# Refining a nanobody against a DUF429 protein

The nanobody covered a largely hydrophobic surface on the DUF429 domain-containing protein of Venatoribacter cucullus, where a strand and its flanking loops lay beside a helix rich in leucine and alanine.

Target sequence: MTAAVVFCHPTWQFECYPHPSLIECFGLPERLLYKKGDVAAKKSGQIQLANLLRQLEHSPRLPFVIGPEWAELLDAERIQGLRGKALKSNEDALDALVCLYIAALYALGSSGRLYGDTEQGYIWVPTGLCC

Starting nanobody: DVQLVESGGGLVQPGGSLRLSCAASGRTDSIFWDGWFRQAPGKEREFVVAINVFGFRHDAVSLEGRFTISRDNAKNTVYLQINSLRPEDTAVYYCASTVRLILGGGSGEEYYSYWGQGTLVTVSS

Structure prediction before any mutation:
């Protein structure tokens, strides 16, 4: 199980677990695998995730602008050339982009469901398509 | 859509303080950044300060912390507190809002979709 990313704000916090949110936001038939498998499988998964993130620029729900400073994270040709720590670092950066988007939807009061409890921590998952 | 109306501008003496308000109406539940910009006579409009829905603030470094943004969510109003006013702070001040998630700070003027009409601040002896 992938560890959840905790987002902390002065008045609220939640854990981010990207896989169910990706399924909901993009209507995926199954979990997108970008963290597991051999190097080739991980690269293929990151390229797929990068393509999904680029679709969010035109999201009617919440457009996401990824400026030129960060565009390399989504570049398929660059991802193909990564390995070792660089590939893992790009994976973590893509995770952070997904979690930022989910946190923004939550902060804006977008539709979603909470899983877990307030004392142990919880995960918020958007409902409905993002694109 | 979103409509923004600034208020609170006027004539003040150097060293004084002023609080500007920006009242938002319409589809305010889609606003991600609220920001303040200003345009001095003969100059390009420049970024002052912004705040996002997470409460994170981004300040223009050159303004030395004299400008503080805050938000009252119950009133859908954003405030700009300007302290230790100087003659070079004379400008038309604009509030603006984005309706998109922008990676990085909210200082890019091109990302703001809605703008108020501006309020004039004049600092003179």
């Amino acid at each position: 199980m992938t560890a959840a990313v905790v987002f902390c704000h002065p008045t609220w916090q939640f854990e981010c677990y990207p896989h169910p949110s990706l399924i909901e936001c993009f209507g995926l038939p199954e979990r997108l695998l970008y963290k597991k498998g051999d190097v080739a499988a991980k690269k293929s998964g990151q390229i797929q995730l990068a393509n999904l993130l680029r679709q969010l620029e035109h999201s009617p729900r919440l457009p996401f602008v990824i400026g030129p400073e960060w565009a390399e994270l989504l570049d398929a040709e660059r991802i193909q050339g990564l390995r070792g720590k660089a590939l893992k670092s790009n994976e973590d950066a893509l995770d952070a982009l997904v979690c930022l988007y989910i946190a923004a939807l939550y902060a804006l009061g977008s539709s979603g469901r909470l899983y877990g409890d307030t004392e142990q921590g919880y995960i918020w998952v958007p409902t409905g398509l993002c694109c | 859509d979103v409509q923004l109306v600034e208020s609170g501008g006027g004539l003040v003496q150097p060293g004084g303080s002023l609080r500007l308000s920006c009242a938002a109406s319409g589809r305010t539940d889609s606003i991600f950044w609220d920001g303040w910009f200003r345009q001095a006579p003969g100059k390009e409009r420049e970024f002052v300060v912004a705040i996002n829905v997470f409460g994170f603030r981004h300040d223009a470094v050159s303004l030395e912390g004299r400008f503080t943004i805050s938000r009252d969510n119950a009133k859908n109003t954003v405030y700009l507190q300007i302290n230790s006013l100087r003659p070079e702070d004379t400008a038309v001040y604009y509030c603006a809002s984005t309706v998109r998630l922008i990676l990085g700070g909210g200082s890019g003027e091109e990302y703001y979709s809605y703008w108020g009409q501006g309020t004039l601040v004049t600092v003179s002896s």

In CDR3, L101 and L103 hydrogen-bonded to the target's backbone along the strand, while V53 and F54 of CDR2 rested on the helix. Residues belong to the nanobody unless labelled as the target's, and numbering is sequential along each chain.

All structures and outcomes here were computed, not measured. Each variant was built from and compared with the baseline, the best design up to that point.

## 1. L103R + Y111A

L103 contacted target W70 and L97, and Y111 lay against target V65. With these mutations, binding was expected to decrease. No reliable pose emerged, but burying a charge or removing an aromatic contact could explain the loss.

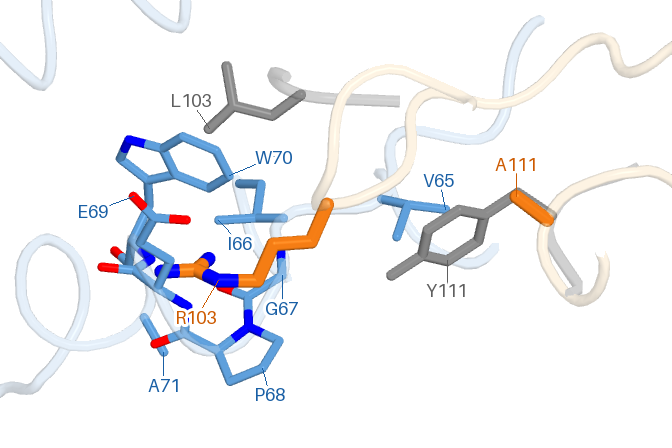
L103R + Y111A near target V65 and W70, with old side chains gray, new ones orange and target residues blue. Here and below, any dashes link polar atoms that lie close in one sampled model; the text follows the consensus of the predictions, so the two can differ.

## 2. R100Y + L101R

R100 touched target P63 and V65, while L101 sat in a pocket of target L62, F64, L100, Y101 and A104. Binding was likely to be poorer. The pose was uncertain, though such a nonpolar pocket would probably resist arginine.

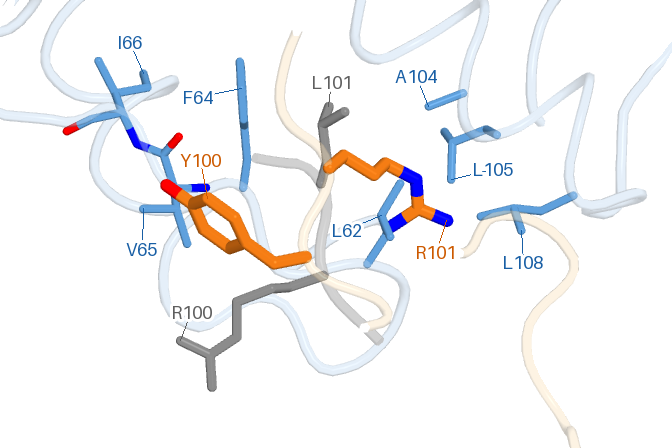
R100Y + L101R beside target L62, F64, V65 and A104.

## 3. F54Y + L103N

F54 contacted target F7, W12, L100, A103, A104 and A107, and L103 met target W70 and L97. Following these mutations, predicted binding was reduced. The new contacts were unresolved; both changes added polarity where hydrophobic packing may have mattered.

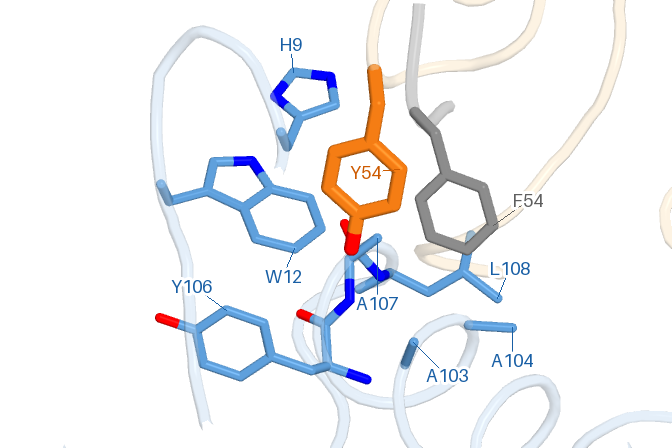
F54Y near target W12, A103, A104 and A107.

## 4. I102W + G104I

I102 grazed target V65, and G104 grazed target W70. The pair made the nanobody bind worse in the prediction, with no dependable pose. The added bulk may have crowded CDR3 against the strand.

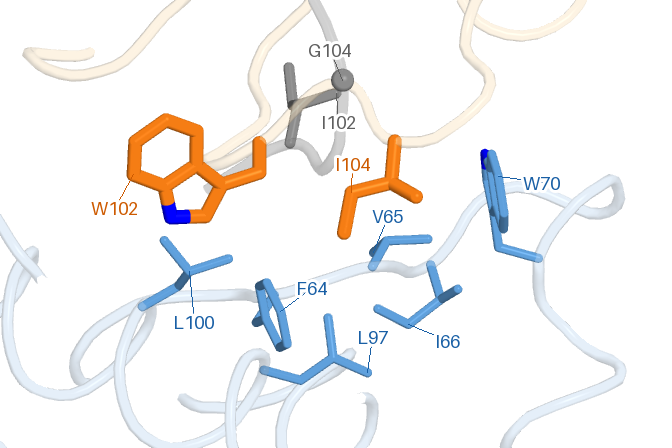
I102W + G104I beside target V65, I66 and W70.

## 5. G105P + G108N

Neither CDR3 glycine touched the target consistently. The computed verdict was an improved binder, and both mutations entered the baseline. The new residues made no lasting contacts either. Replacing flexible glycines, especially with proline, may have steadied the loop.

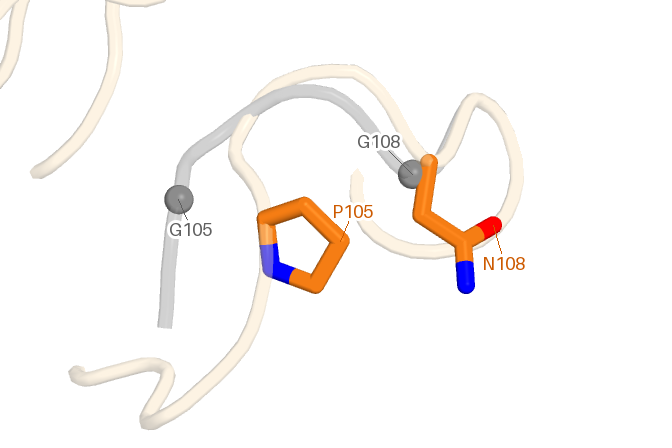
G105P + G108N, with no target residue close enough to draw.

## 6. F54Q + R100I

F54 covered target L100, A103, A104 and A107, and R100 lay on target P63 and V65. The modelled interface was much less stable, and the pose unreliable. Glutamine probably could not replace a broad nonpolar ring, although R100I may also have contributed.

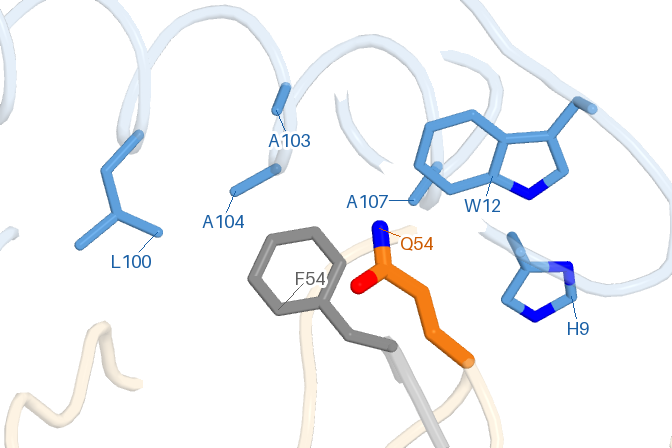
F54Q near target L100, A103, A104 and A107.

## 7. R27S + L101Y

R27 in CDR1 brushed target R61, while L101 filled the pocket between strand and helix. Binding was expected to fall sharply. No trustworthy pose was found, but tyrosine was plausibly too large and polar for that space.

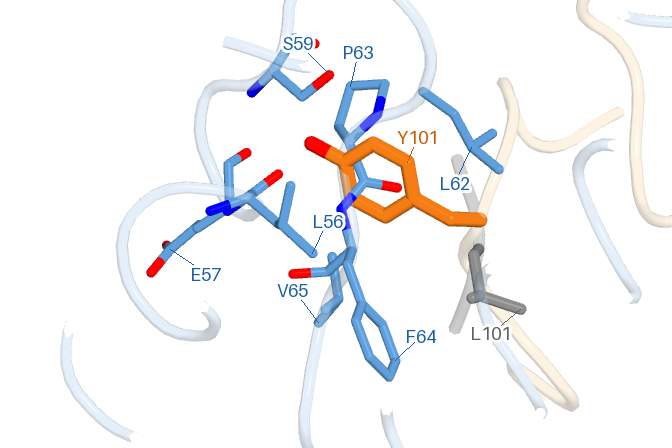
L101Y beside target L62, P63 and F64.

## 8. F32V + L103Y

F32 in CDR1 just reached target A104, and L103 nestled against target I66, W70 and L97. Binding was likely to be far poorer. The placement was uncertain; a rigid tyrosine ring may not have fitted where leucine had.

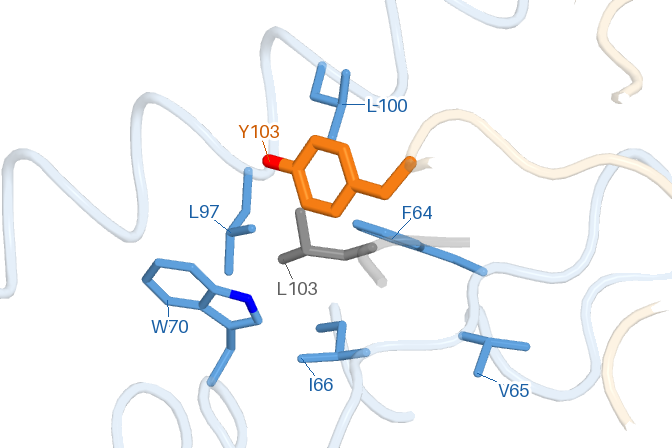
L103Y near target I66, W70 and L97.

## 9. E109Q + S113D

Both CDR3 residues lacked steady target contacts. Following the mutations, predicted binding was enhanced, and both were carried forward. Neither new residue engaged the target, although V53 gained packing against target L108. Any benefit was presumably indirect.

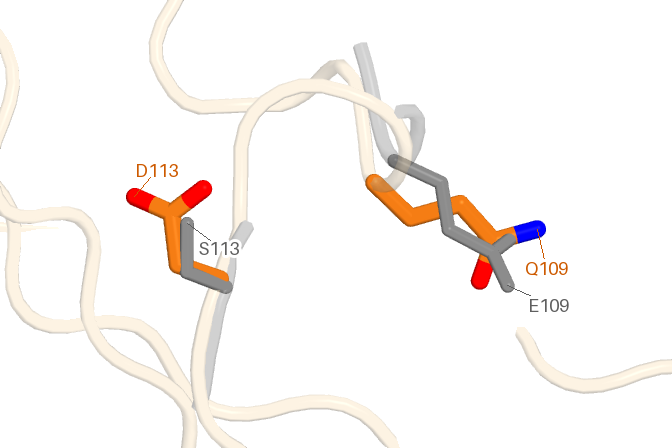
E109Q + S113D, with no target residue in drawing range.

## 10. F54H + L101F

F54 touched the helix and target C8, while L101 occupied its pocket beside target F64. These mutations made the nanobody bind far worse in the model, leaving its position unclear. Histidine may have been too polar for the helix, or phenylalanine too bulky for the pocket.

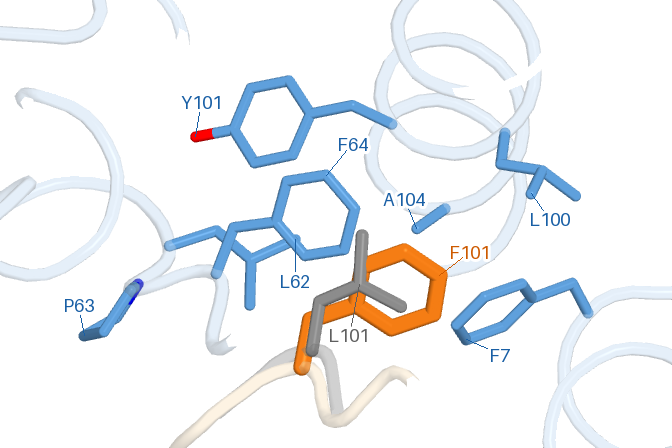
L101F among target L62, F64, L100 and Y101.

## 11. F54V + R100V

F54 spanned target A103, A104 and A107, and R100 contacted target P63 and V65. The predicted verdict was a severely impaired binder, without a settled pose. Valine is hydrophobic but short, so it may have lacked the necessary reach at either site.

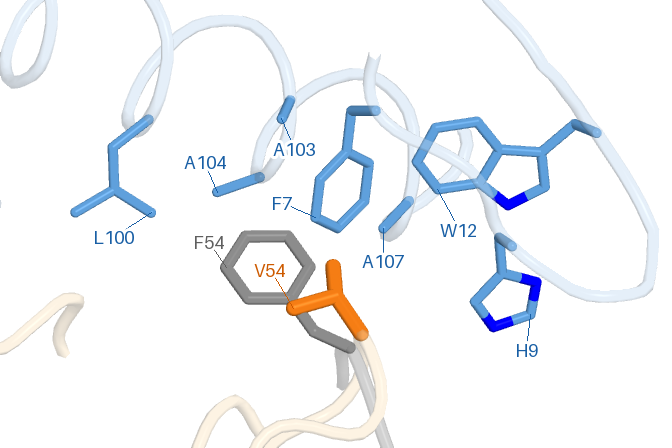
F54V near target L100, A103, A104 and A107.

## 12. R100Y + I102G

Both residues leaned on target V65, and R100 also on target P63. The computed interface was far less stable, and its contacts could not be assigned. Glycine may have removed packing and loosened the hydrogen-bonded segment, while tyrosine may have fitted less readily than flexible arginine.

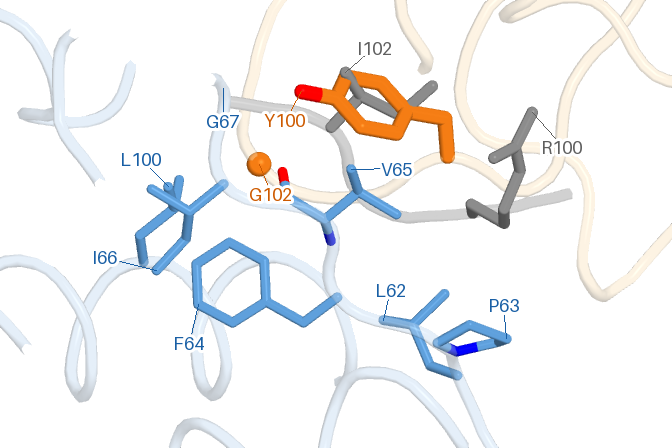
R100Y + I102G along target P63, F64 and V65.

## 13. V99I + L101I

V99 skimmed target L62 and P63. L101, besides filling its pocket, formed backbone hydrogen bonds with target P63 and V65. Binding was expected to drop steeply, and no firm pose emerged. Isoleucine matches leucine in size but branches nearer the backbone, suggesting that shape mattered, though V99I could share the blame.

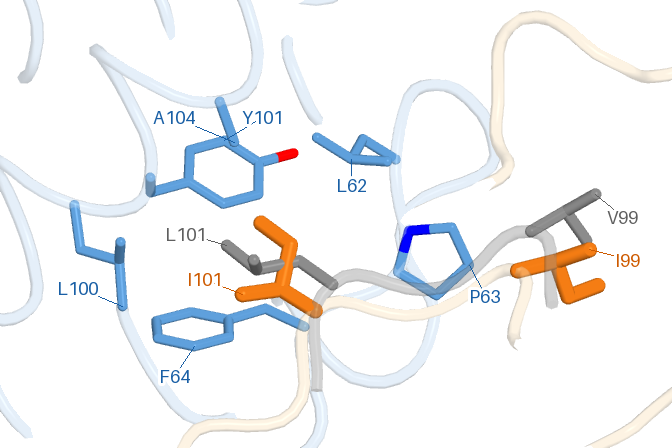
V99I + L101I near target L62, P63, F64 and Y101.

## 14. V99G + R100Q

V99 lightly touched target L62 and P63, while R100 rested on target P63 and V65. Binding was likely to be poorer. G99 and Q100 kept those same contacts, which therefore did not explain the loss. Greater flexibility or the missing charge might have been responsible.

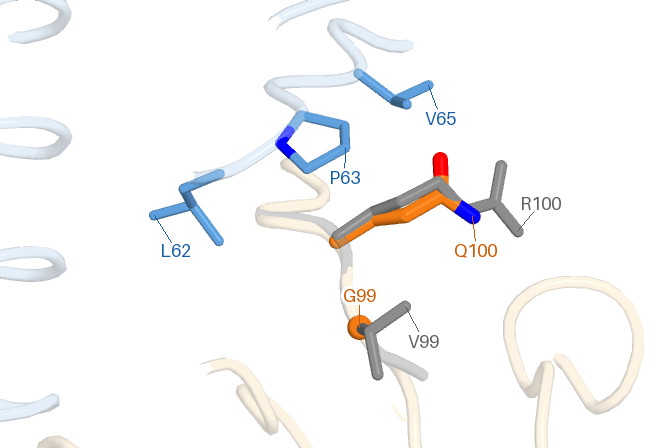
V99G + R100Q beside target L62, P63 and V65.

## 15. D29I + L103V

D29 in CDR1 grazed target L108. L103 contacted target I66 and W70 and hydrogen-bonded to target V65. Predicted binding was essentially unaltered, so the baseline stayed.

I29 had no steady contact. V103 kept leucine's partners, adding packing with target F64 and L97 and a backbone hydrogen bond to target G67, while F54 gained target F7. A smaller aliphatic residue thus seemed tolerable at 103, although extra contacts brought no net gain.

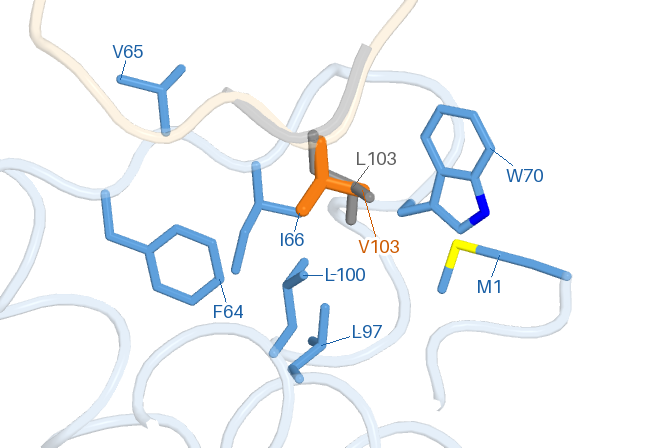
L103V among target F64, I66, W70 and L97.

## 16. F32V + I102V

F32 brushed target A104, and I102 pressed on target V65. The pair made the nanobody bind better in the prediction and joined the baseline. V32 lightly touched target L62 and L108, while V102 only grazed target V65. Smaller side chains may have eased the fit. The result also suggested that L103Y, rather than F32V, had hurt variant 8.

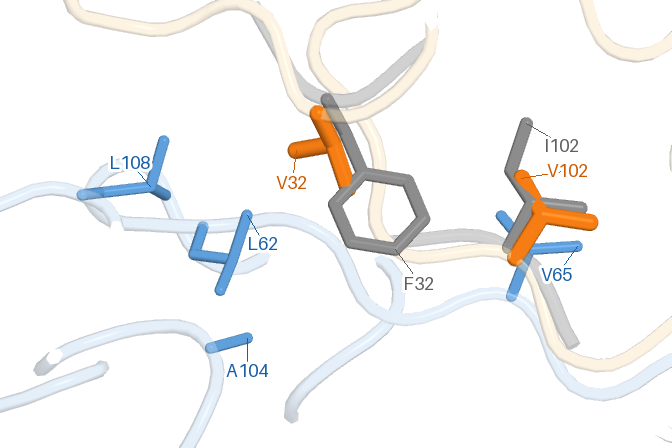
F32V + I102V near target L62, V65, A104 and L108.

## 17. W33T + F56N

Neither W33 in CDR1 nor F56 in CDR2 contacted the target steadily. The modelled interface was less stable. The replacements made no steady contacts either, but packing shifted elsewhere. V32, V102 and L103 gained target L62, V65 and F64, respectively, while V53 lost target A107 and L101 lost target L100 and A104. One of the removed rings may have braced the loops against the helix.

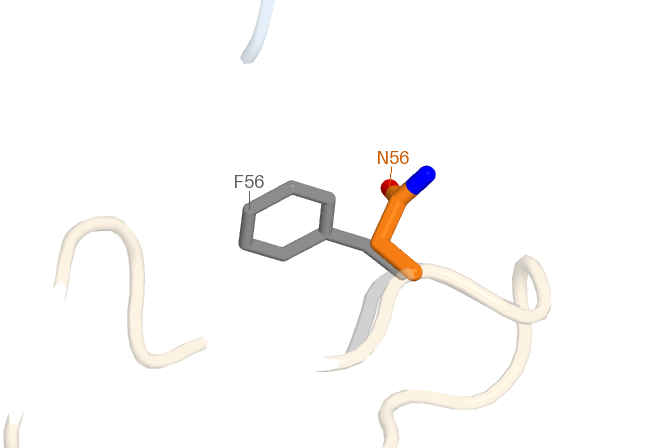
F56N, with no target residue near enough to show.

## 18. F56N + V99H

F56 had no lasting target contact, and V99 just reached target L62 and P63. The computed verdict was an improved binder, and both mutations were kept. Contacts at both positions were unchanged and left the gain unexplained. Because F56N was acceptable here, W33T became the likelier cause of the loss in variant 17.

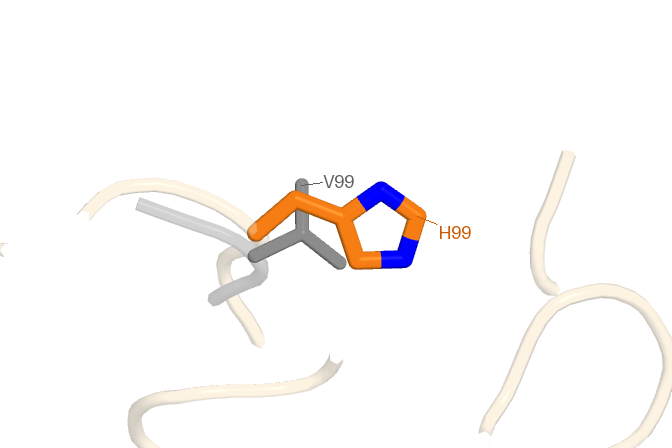
V99H, with no target residue close enough to appear.

## The resulting design

Variant 18 was the best overall and was predicted to bind far better than the start. It carried F32V + F56N + V99H + I102V + G105P + G108N + E109Q + S113D. In its confidently modelled interface, V32, lying against target L108, was the only mutated residue among the main contacts.

Final nanobody: DVQLVESGGGLVQPGGSLRLSCAASGRTDSIVWDGWFRQAPGKEREFVVAINVFGNRHDAVSLEGRFTISRDNAKNTVYLQINSLRPEDTAVYYCASTHRLVLGPGSNQEYYDYWGQGTLVTVSS

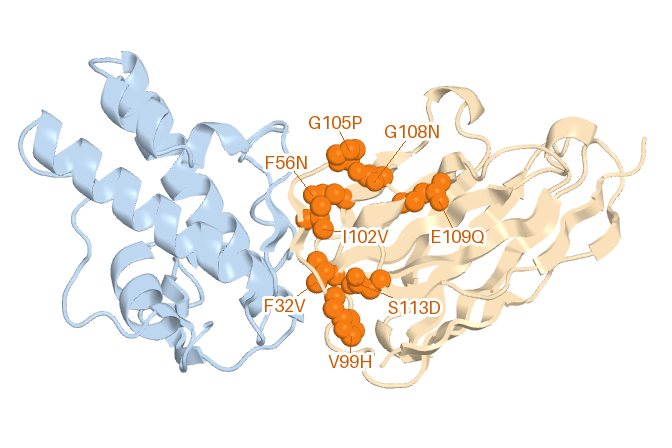
The final complex, with the target pale blue, the nanobody pale orange and mutated side chains as orange spheres.

## What this target wants from a binder

The predictions favored a CDR3 that paired its backbone with target P63, V65 and G67 and placed leucine at 101, between strand and helix. They favored phenylalanine at 54 over the helix's alanines, and leucine or valine at 103 against target I66 and W70. V32 and V53 covered target L108, while R100 and Y111 lay over target V65.

Every variant that replaced F54, R100 or L101 was predicted to bind worse, even with conservative substitutions, although paired mutations left individual effects uncertain. The predictions also argued against polar or aromatic residues at 103, tryptophan or glycine at 102, and probably the loss of W33. Gains came from preserving the hydrophobic core while trimming its neighbors and adjusting loop positions with little or no target contact.